Researcher: The target is a VRR-NUC domain-containing protein from Pseudomonadota: MRESTIEDYLVKRVKEMGGEIRKVRWIGRNGAPDRLVMLPEWSCWVELKAPGEKAKPHQIREHERIRKAGLSVAVIDSLEGVDELLGVV
The starting binder is an antibody Fv: VH: EVQLVESGGGLVQPGGSLRLSCAASGFTSSSGWMHWVRQAPGKGLEWVASINARLGLTSYADSVKGRFTISADTSKNTAYLQMNSLRAEDTAVYYCARFQFVRDDDDDGYKFKSYWGQGTLVTVSS VL: DIQMTQSPSSLSASVGDRVTITCRASQSIGYYVAWYQQKPGKAPKLLIYSGTTLQSGVPSRFSGSRSGTDFTLTISSLQPEDFATYYCQQTISFPRVTFGQGTKVEIK

Predicted starting complex, target first:
């Protein structure tokens, strides 16, 4: 299963719930998570990986900076992870 | 059979600390969201905190942010609520709860499941 | 945060009465509402989910409806076991959970 399959599923599911989702890239900086998910009460940065793959060291450092600023970051490598983010099991 | 059992409640002085536990059985508690919901005597339900341990996500009500920490030990199917700097207004029965949607095999969308423990009493009094 | 404004805060009714409780969401949440019954010393019990769907084992005198951001729980003929406190819950977002303030239904 490819990362893009998981990403497409995330986009579909967020939109079905009435949320907003944006592909993100920092200007002049590396390590932005792939997507920002925005739901009615909260937002979450999402790093997408192919099954079993982990965030790279520079991505982990950026995730830690985002969390220190008080924001949520999830690393998701499965369709089930997308469902869990959205409350489905 | 799904069960949630809270423990760790008791009497504590203002400014003190207490740790609550929620033991889960009958499902994989590391999968999905676990919540703490409290109810002060004679008052309504107030959400306190949530965790999704597999995704590494936590969320807190403004009234407890900075004082309470939710955590989980997935090897024990247990969630915790560390409560610091306790105040009289934190006096309540604390429920652990699990809310989730489950796919309906009949193509009718999703069923909603709501699981609650029986609660543990925390009293903050000098 | 989504606010769930529940009314009335209490009501007195007789067995056989039709009881209506309302809950207004501060923003659009579709049908993502659950209704609970709670009796003293007990955890809440789910009655209705997804705005209108009756939970298995719940008597058919309970029903739910939606008009925009207004949600209604109706008990068509109040029974002695229905004297309790009722709560709505938004279920669109699980990281942050919101309940209405509650409605106490008392014997007249």
């Amino acid at each position: 299963m490819r990362e893009s399959t998981i990403e497409d599923y995330l986009v579909k599911r967020v939109k079905e719930m009435g949320g907003e989702i944006r592909k993100v890239r920092w200007i002049g900086r590396n390590g932005a998570p792939d997507r920002l998910v925005m739901l009615p009460e909260w937002s979450c940065w999402v790093e997408l990986k192919a099954p079993g793959e982990k965030a790279k060291p520079h991505q982990i450092r950026e995730h830690e900076r985002i969390r220190k600023a008080g924001l949520s970051v999830a690393v998701i490598d499965s369709l089930e992870g997308v469902d869990e983010l959205l409350g489905v099991v | 059979e799904v069960q949630l059992v809270e423990s760790g409640g008791g009497l504590v002085q203002p400014g003190g600390s207490l740790r609550l536990s929620c033991a889960a059985s009958g499902f994989t508690s590391s999968s999905g969201w676990m919540h703490w919901v409290r109810q002060a005597p004679g008052k309504g339900l107030e959400w306190v905190a949530s965790i999704n341990a597999r995704l590494g996500l936590t969320s807190y009500a403004d009234s407890v942010k900075g004082r309470f920490t939710i955590s989980a030990d997935t090897s024990k199917n247990t969630a915790y609520l560390q409560m610091n700097s306790l105040r009289a207004e934190d006096t309540a029965v604390y429920y652990c709860a699990r809310f989730q949607f489950v796919r309906d095999d009949d193509d009718d969308g999703y069923k909603f499941k709501s699981y609650w423990g029986q609660g543990t009493l925390v009293t903050v009094s000098s | 945060d989504i606010q769930m404004t529940q009314s009335p805060s209490s009501l007195s009714a007789s067995v056989g009465d039709r009881v209506t409780i309302t809950c207004r969401a501060s923003q659009s949440i579709g049908y993502y509402v659950a209704w609970y019954q709670q009796k003293p010393g007990k955890a809440p019990k789910l009655l209705i989910y997804s705005g209108t769907t009756l939970q298995s084992g719940v008597p058919s005198r309970f029903s739910g409806s939606r008009s925009g951001t207004d949600f209604t729980l109706t008990i068509s003929s109040l029974q002695p076991e229905d004297f309790a406190t009722y709560y709505c819950q938004q279920t669109i977002s699980f990281p942050r959970v919101t309940f209405g303030q509650g409605t106490k239904v008392e014997i007249k």
How does it sit?

Modeller: All structures and binding changes here are computed, and none is confirmed by measurement. With each chain numbered sequentially, VH CDR-H1 and CDR-H2 gather around the target's helical Glu84, while VH Leu57 rests on target strand residues Cys44 and Ala74. CDR-H3 follows the target's tail, Gly87 to Val89, and VL covers its Pro40 to Trp42 stretch.

Researcher: Is the VH S31D and L55T variant predicted to bind more strongly?

Modeller: No, far more weakly. VH Ser31 hydrogen-bonds to target Glu84, and VH Leu55 lies against Glu84 and Leu85. The variant has no reliable pose, so charge repulsion and lost hydrophobic contact are only plausible causes.

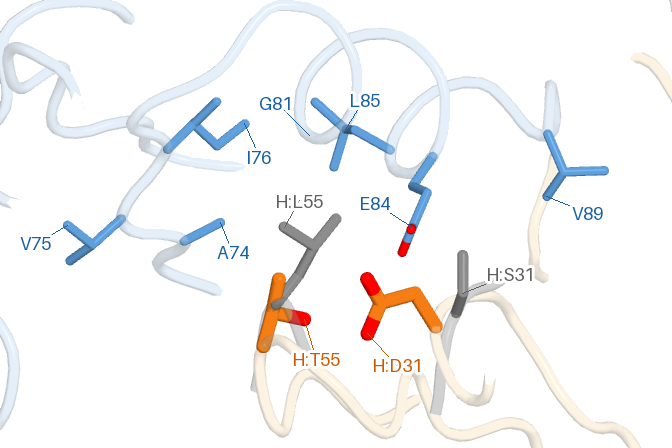
VH S31D and L55T overlaid on the earlier pose near target Glu84 and Leu85, with old side chains gray, new ones orange and target residues blue. Throughout, dashed lines are the polar contacts of just the one model drawn; only those that persist from model to model count as bonds in the text.

Researcher: Would you keep or drop VH F101H with R103S?

Modeller: Drop it; predicted binding suffers greatly. VH Phe101 pairs backbones with target Gly87 and Val89 and touches Val88, while VH Arg103 bonds to target Tyr9 and Asp83. The variant cannot be placed confidently, and either swap could be responsible.

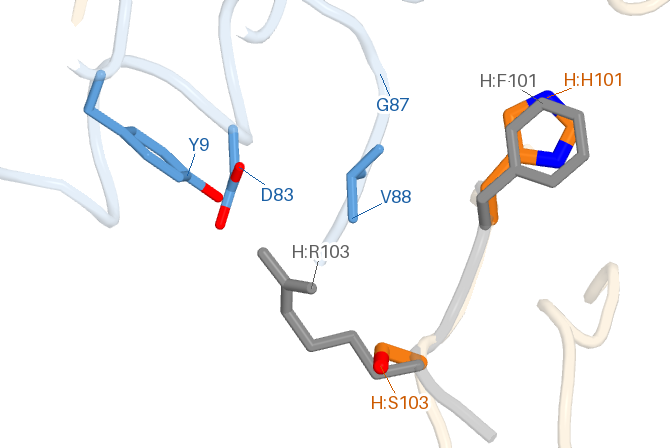
VH F101H and R103S beside target Tyr9, Asp83, Gly87 and Val88.

Researcher: Can VH R54N with Y110L be regarded as beneficial?

Modeller: No, it is predicted to be inconsequential. VH position 54 trades a salt bridge with target Glu84 for a hydrogen bond, and VH Leu110 meets target Val88 as tyrosine does. The starting design remains the baseline.

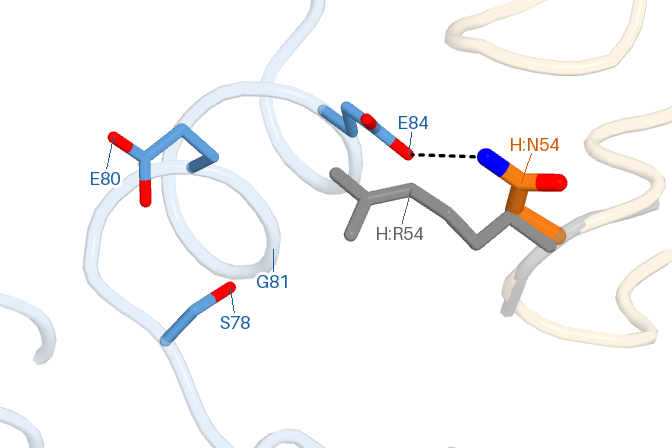
VH R54N near target Glu80, Gly81 and Glu84.

Researcher: I'm deciding whether to order VH L57W. Does it bind better or worse than the baseline?

Modeller: Far worse, by prediction. Leucine fits against target Cys44 and Ala74, whereas tryptophan yields no dependable pose. Its double ring is probably too bulky for that patch.

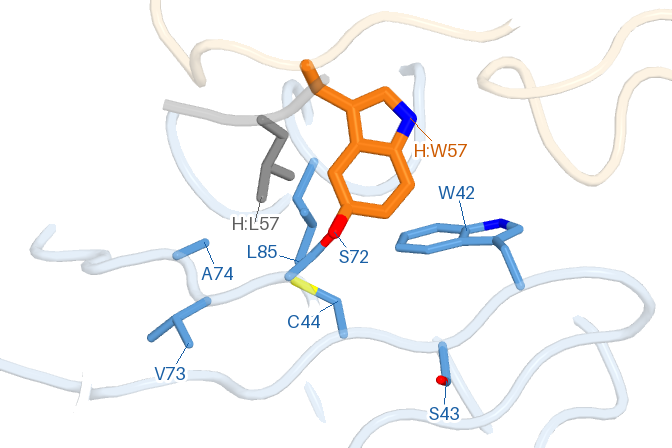
VH L57W near target Trp42, Cys44 and Ala74.

Researcher: Does VH G56R with Y110L do anything to binding?

Modeller: Yes, it strengthens predicted binding, and both swaps enter the baseline. VH Leu110 retains the contact with target Val88. VH Arg56, replacing a glycine without steady contacts, approaches the like-charged target Arg67, which hardly explains a gain. New contacts from VH Asn52 to target Glu84 and VH Leu57 to target Ser72 may help, but neither swap can be credited alone.

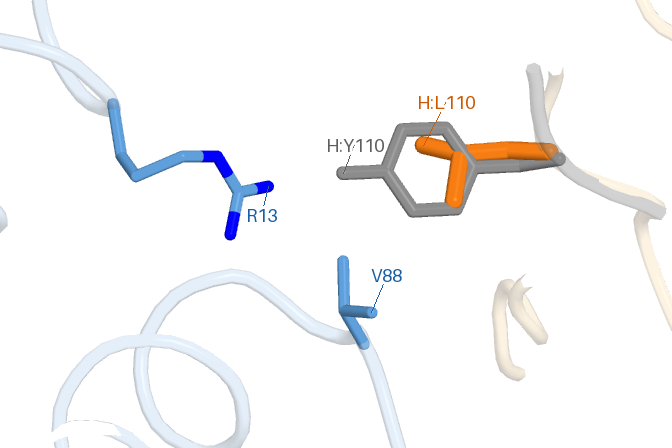
VH Y110L near target Arg13 and Val88.

Researcher: Is VH N52P predicted to bind more strongly?

Modeller: Yes, it appears to, and it becomes the baseline. Proline stays against target Glu84 without asparagine's hydrogen bond, and VH Trp33 loses a bond to target Leu85. However, the backbones of VH Arg54 and Leu55 now bond to Glu84, and VH Arg56 settles against target Arg67. Proline's rigid ring may hold the loop in a suitable shape.

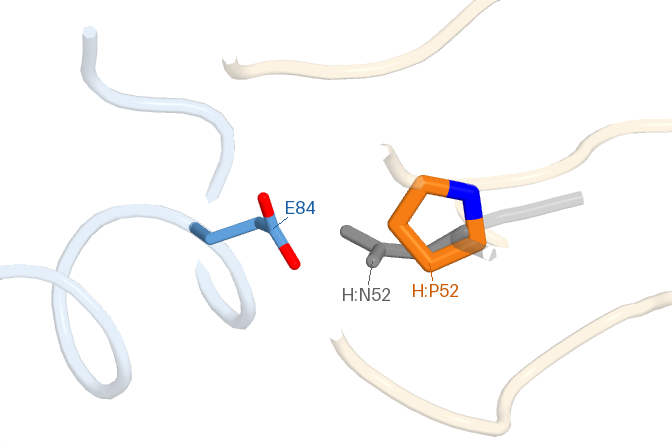
VH N52P beside target Glu84.

Researcher: Would you keep VH G32R?

Modeller: Drop it; modelled binding falls sharply. Glycine grazes target Glu84 and Val89, and arginine only brushes Glu84. These contacts don't explain so large a loss.

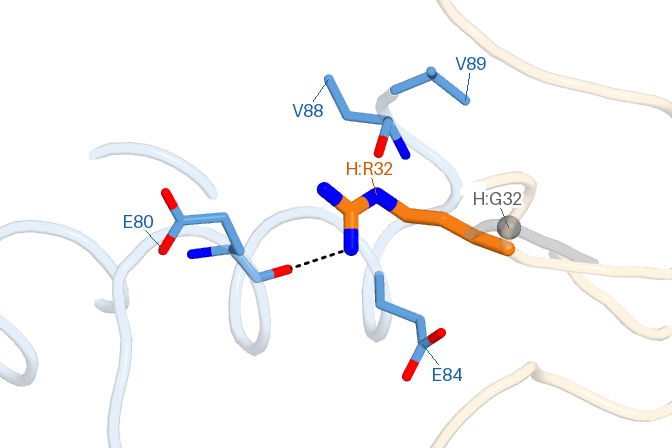
VH G32R near target Glu80, Glu84 and Val89.

Researcher: Is VH R56W beneficial for engaging the target?

Modeller: No, it is predicted to be highly detrimental. In the baseline, VH Arg56 forms a salt bridge with target Glu64 and lies along Arg67. Tryptophan holds no lasting contact, suggesting that arginine's charge and reach matter.

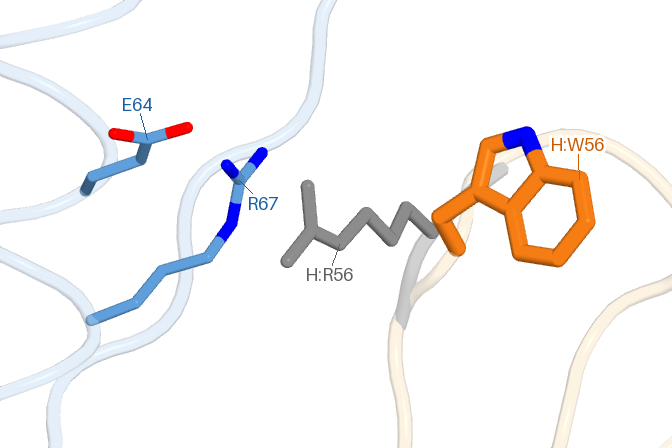
VH R56W near target Glu64 and Arg67.

Researcher: If I order VH R54V with L57F, should I expect better or worse binding?

Modeller: Expect much worse. VH Val54 keeps the backbone bond to target Glu84 but cannot form the salt bridge. VH Phe57 meets target Ser72 instead of Cys44 and Ala74, and VH Arg56 no longer rests on target Arg67. Both swaps may contribute.

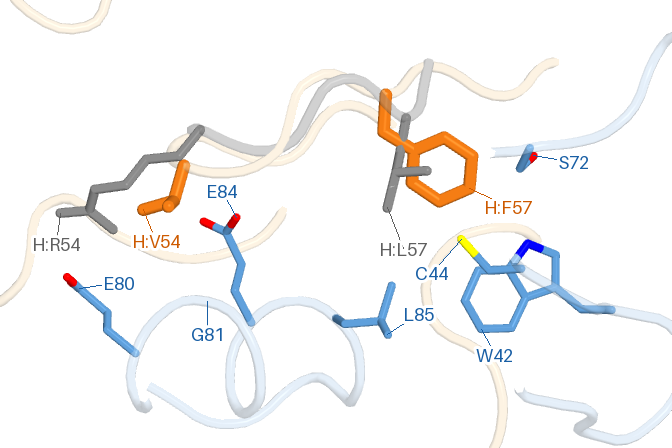
VH R54V and L57F near target Cys44, Ser72 and Glu84.

Researcher: Does VH K111I do anything at all?

Modeller: Not really; it is neutral in the predictions and isn't carried forward. Neither side chain steadily touches the target, which probably explains the tolerance.

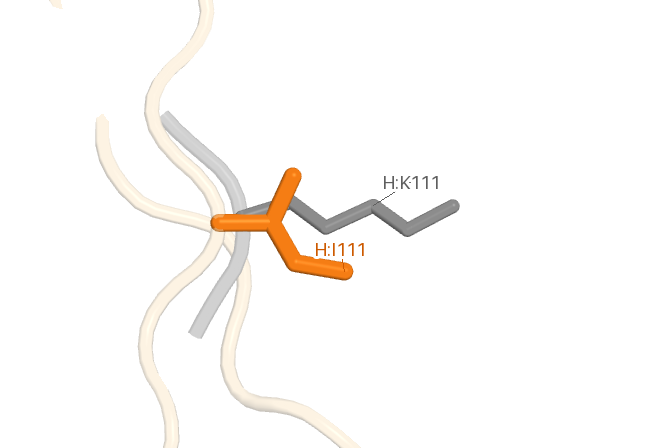
VH K111I, with no target residue close enough to draw.

Researcher: Is VH F101Y with K113R predicted to bind more strongly?

Modeller: No, it appears comparable, so the baseline stands. VH Tyr101 preserves the backbone bonds to target Gly87 and Val89 and the contact with Val88. VH position 113 has no steady partner either way.

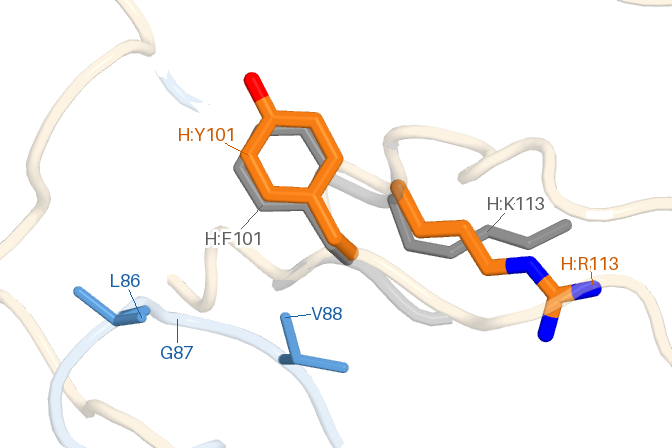
VH F101Y and K113R, shown with target Leu86, Gly87 and Val88.

Researcher: Keep or drop VH L57S?

Modeller: Drop it; computed binding suffers badly. No trustworthy pose emerges. Small, polar serine presumably cannot cover target Cys44 and Ala74 as leucine does, so excess bulk seems not to be the only hazard here.

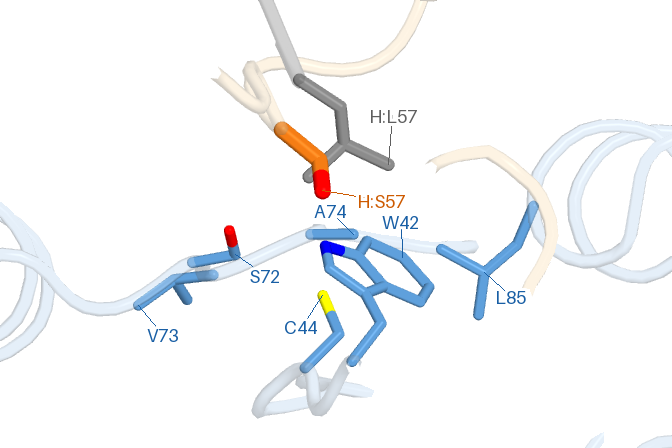
VH L57S near target Cys44, Ser72 and Ala74.

Researcher: Can VH L110V be considered beneficial?

Modeller: No, it is strongly detrimental in the model. Valine loses leucine's contact with target Val88, and VL Tyr32 loses its contact with target Met17. Since both tyrosine and leucine reach Val88, valine is probably too short.

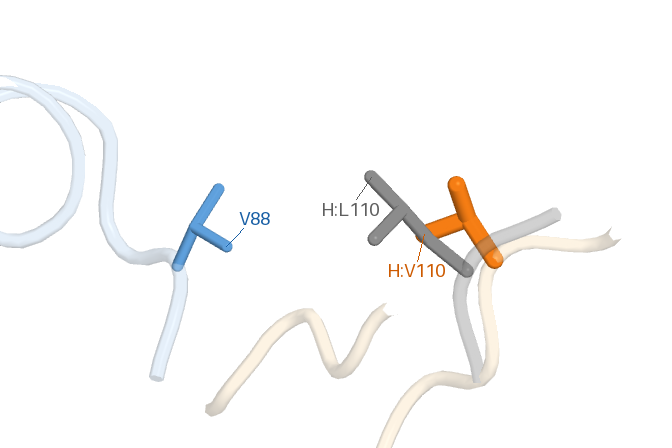
VH L110V near target Val88.

Researcher: I'm considering ordering VH L57K with VL S28Q. Better or worse?

Modeller: Worse; predicted binding drops steeply, and the pose is uncertain. VL Ser28 only skims target Pro40, whereas VH Leu57 covers target Cys44 and Ala74. A charge on that nonpolar patch is the likelier cause, though the swaps aren't separated.

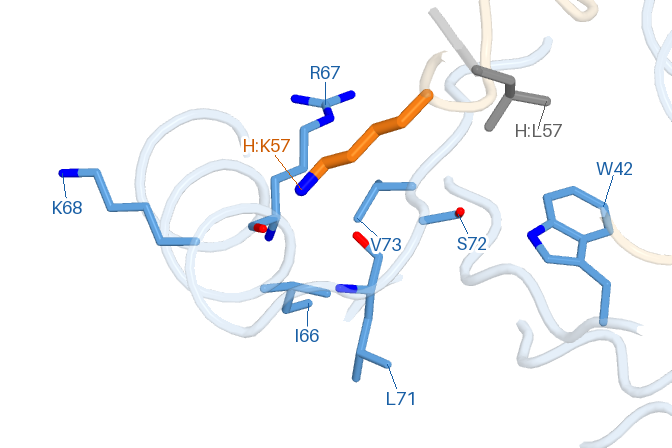
VH L57K overlaid on the earlier pose near target Trp42, Arg67 and Ser72.

Researcher: Does VH G32R with F101Y change binding?

Modeller: Yes, it greatly weakens modelled binding. VH position 32 still only grazes target Glu84 and Val89. VH Tyr101 keeps its backbone bonds and its contact with target Val88, though it no longer presses on Gly87. G32R causes a large loss alone, making it the main suspect.

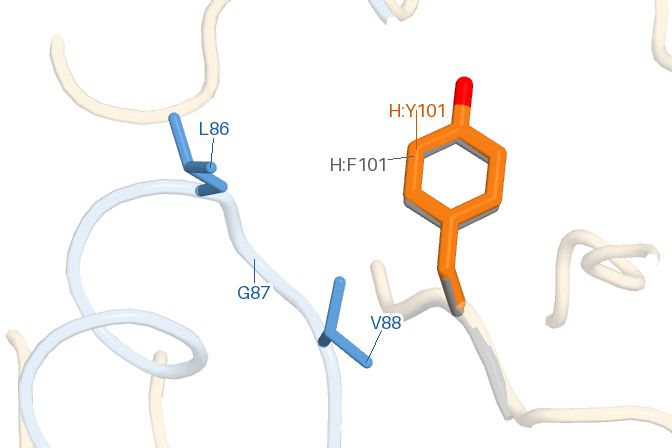
VH F101Y beside target Leu86, Gly87 and Val88.

Researcher: Is VH P52N with VL T53K predicted to bind more strongly?

Modeller: No, it appears weaker. VL position 53 has no steady target contact before or after. VH Asn52 regains its hydrogen bond to target Glu84, but the backbone bonds from VH Arg54 and Leu55 vanish, which supports the idea that proline shapes this loop.

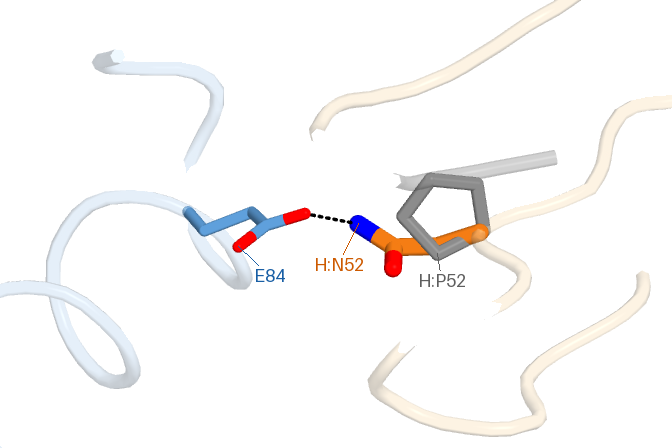
VH P52N beside target Glu84.

Researcher: Which design is best overall?

Modeller: The one carrying VH N52P, G56R and Y110L, which has a confidently modelled interface and is predicted to bind far better than the start: VH: EVQLVESGGGLVQPGGSLRLSCAASGFTSSSGWMHWVRQAPGKGLEWVASIPARLRLTSYADSVKGRFTISADTSKNTAYLQMNSLRAEDTAVYYCARFQFVRDDDDDGLKFKSYWGQGTLVTVSS VL: DIQMTQSPSSLSASVGDRVTITCRASQSIGYYVAWYQQKPGKAPKLLIYSGTTLQSGVPSRFSGSRSGTDFTLTISSLQPEDFATYYCQQTISFPRVTFGQGTKVEIK

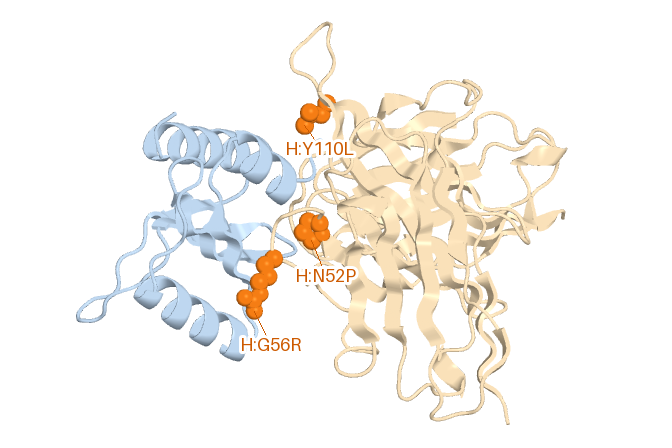
The whole final complex, with the target pale blue, the binder pale orange and the side chains that differ from the start as orange spheres.

Researcher: What does this target want from a binder?

Modeller: The predictions favor a CDR-H2 that offers backbone hydrogen bonds to target Glu84, with proline at VH 52. They favor arginine at VH 56 to reach target Glu64, and leucine at VH 57 on Cys44 and Ala74. Along the target's tail, they favor phenylalanine or tyrosine at VH 101 with its backbone pairing intact, and a hydrophobic side chain at VH 110 long enough to reach Val88. VL adds largely nonpolar contacts around target Pro40 and Trp42, though these swaps say little about its preferences.

The predictions argue against arginine at VH 32, tryptophan at VH 56, valine at VH 110, and bulky or polar replacements at VH 57. The paired swaps at VH 31 and 55 and at VH 101 and 103 are also best avoided, while those at VH 111 and 113 bring no evident gain.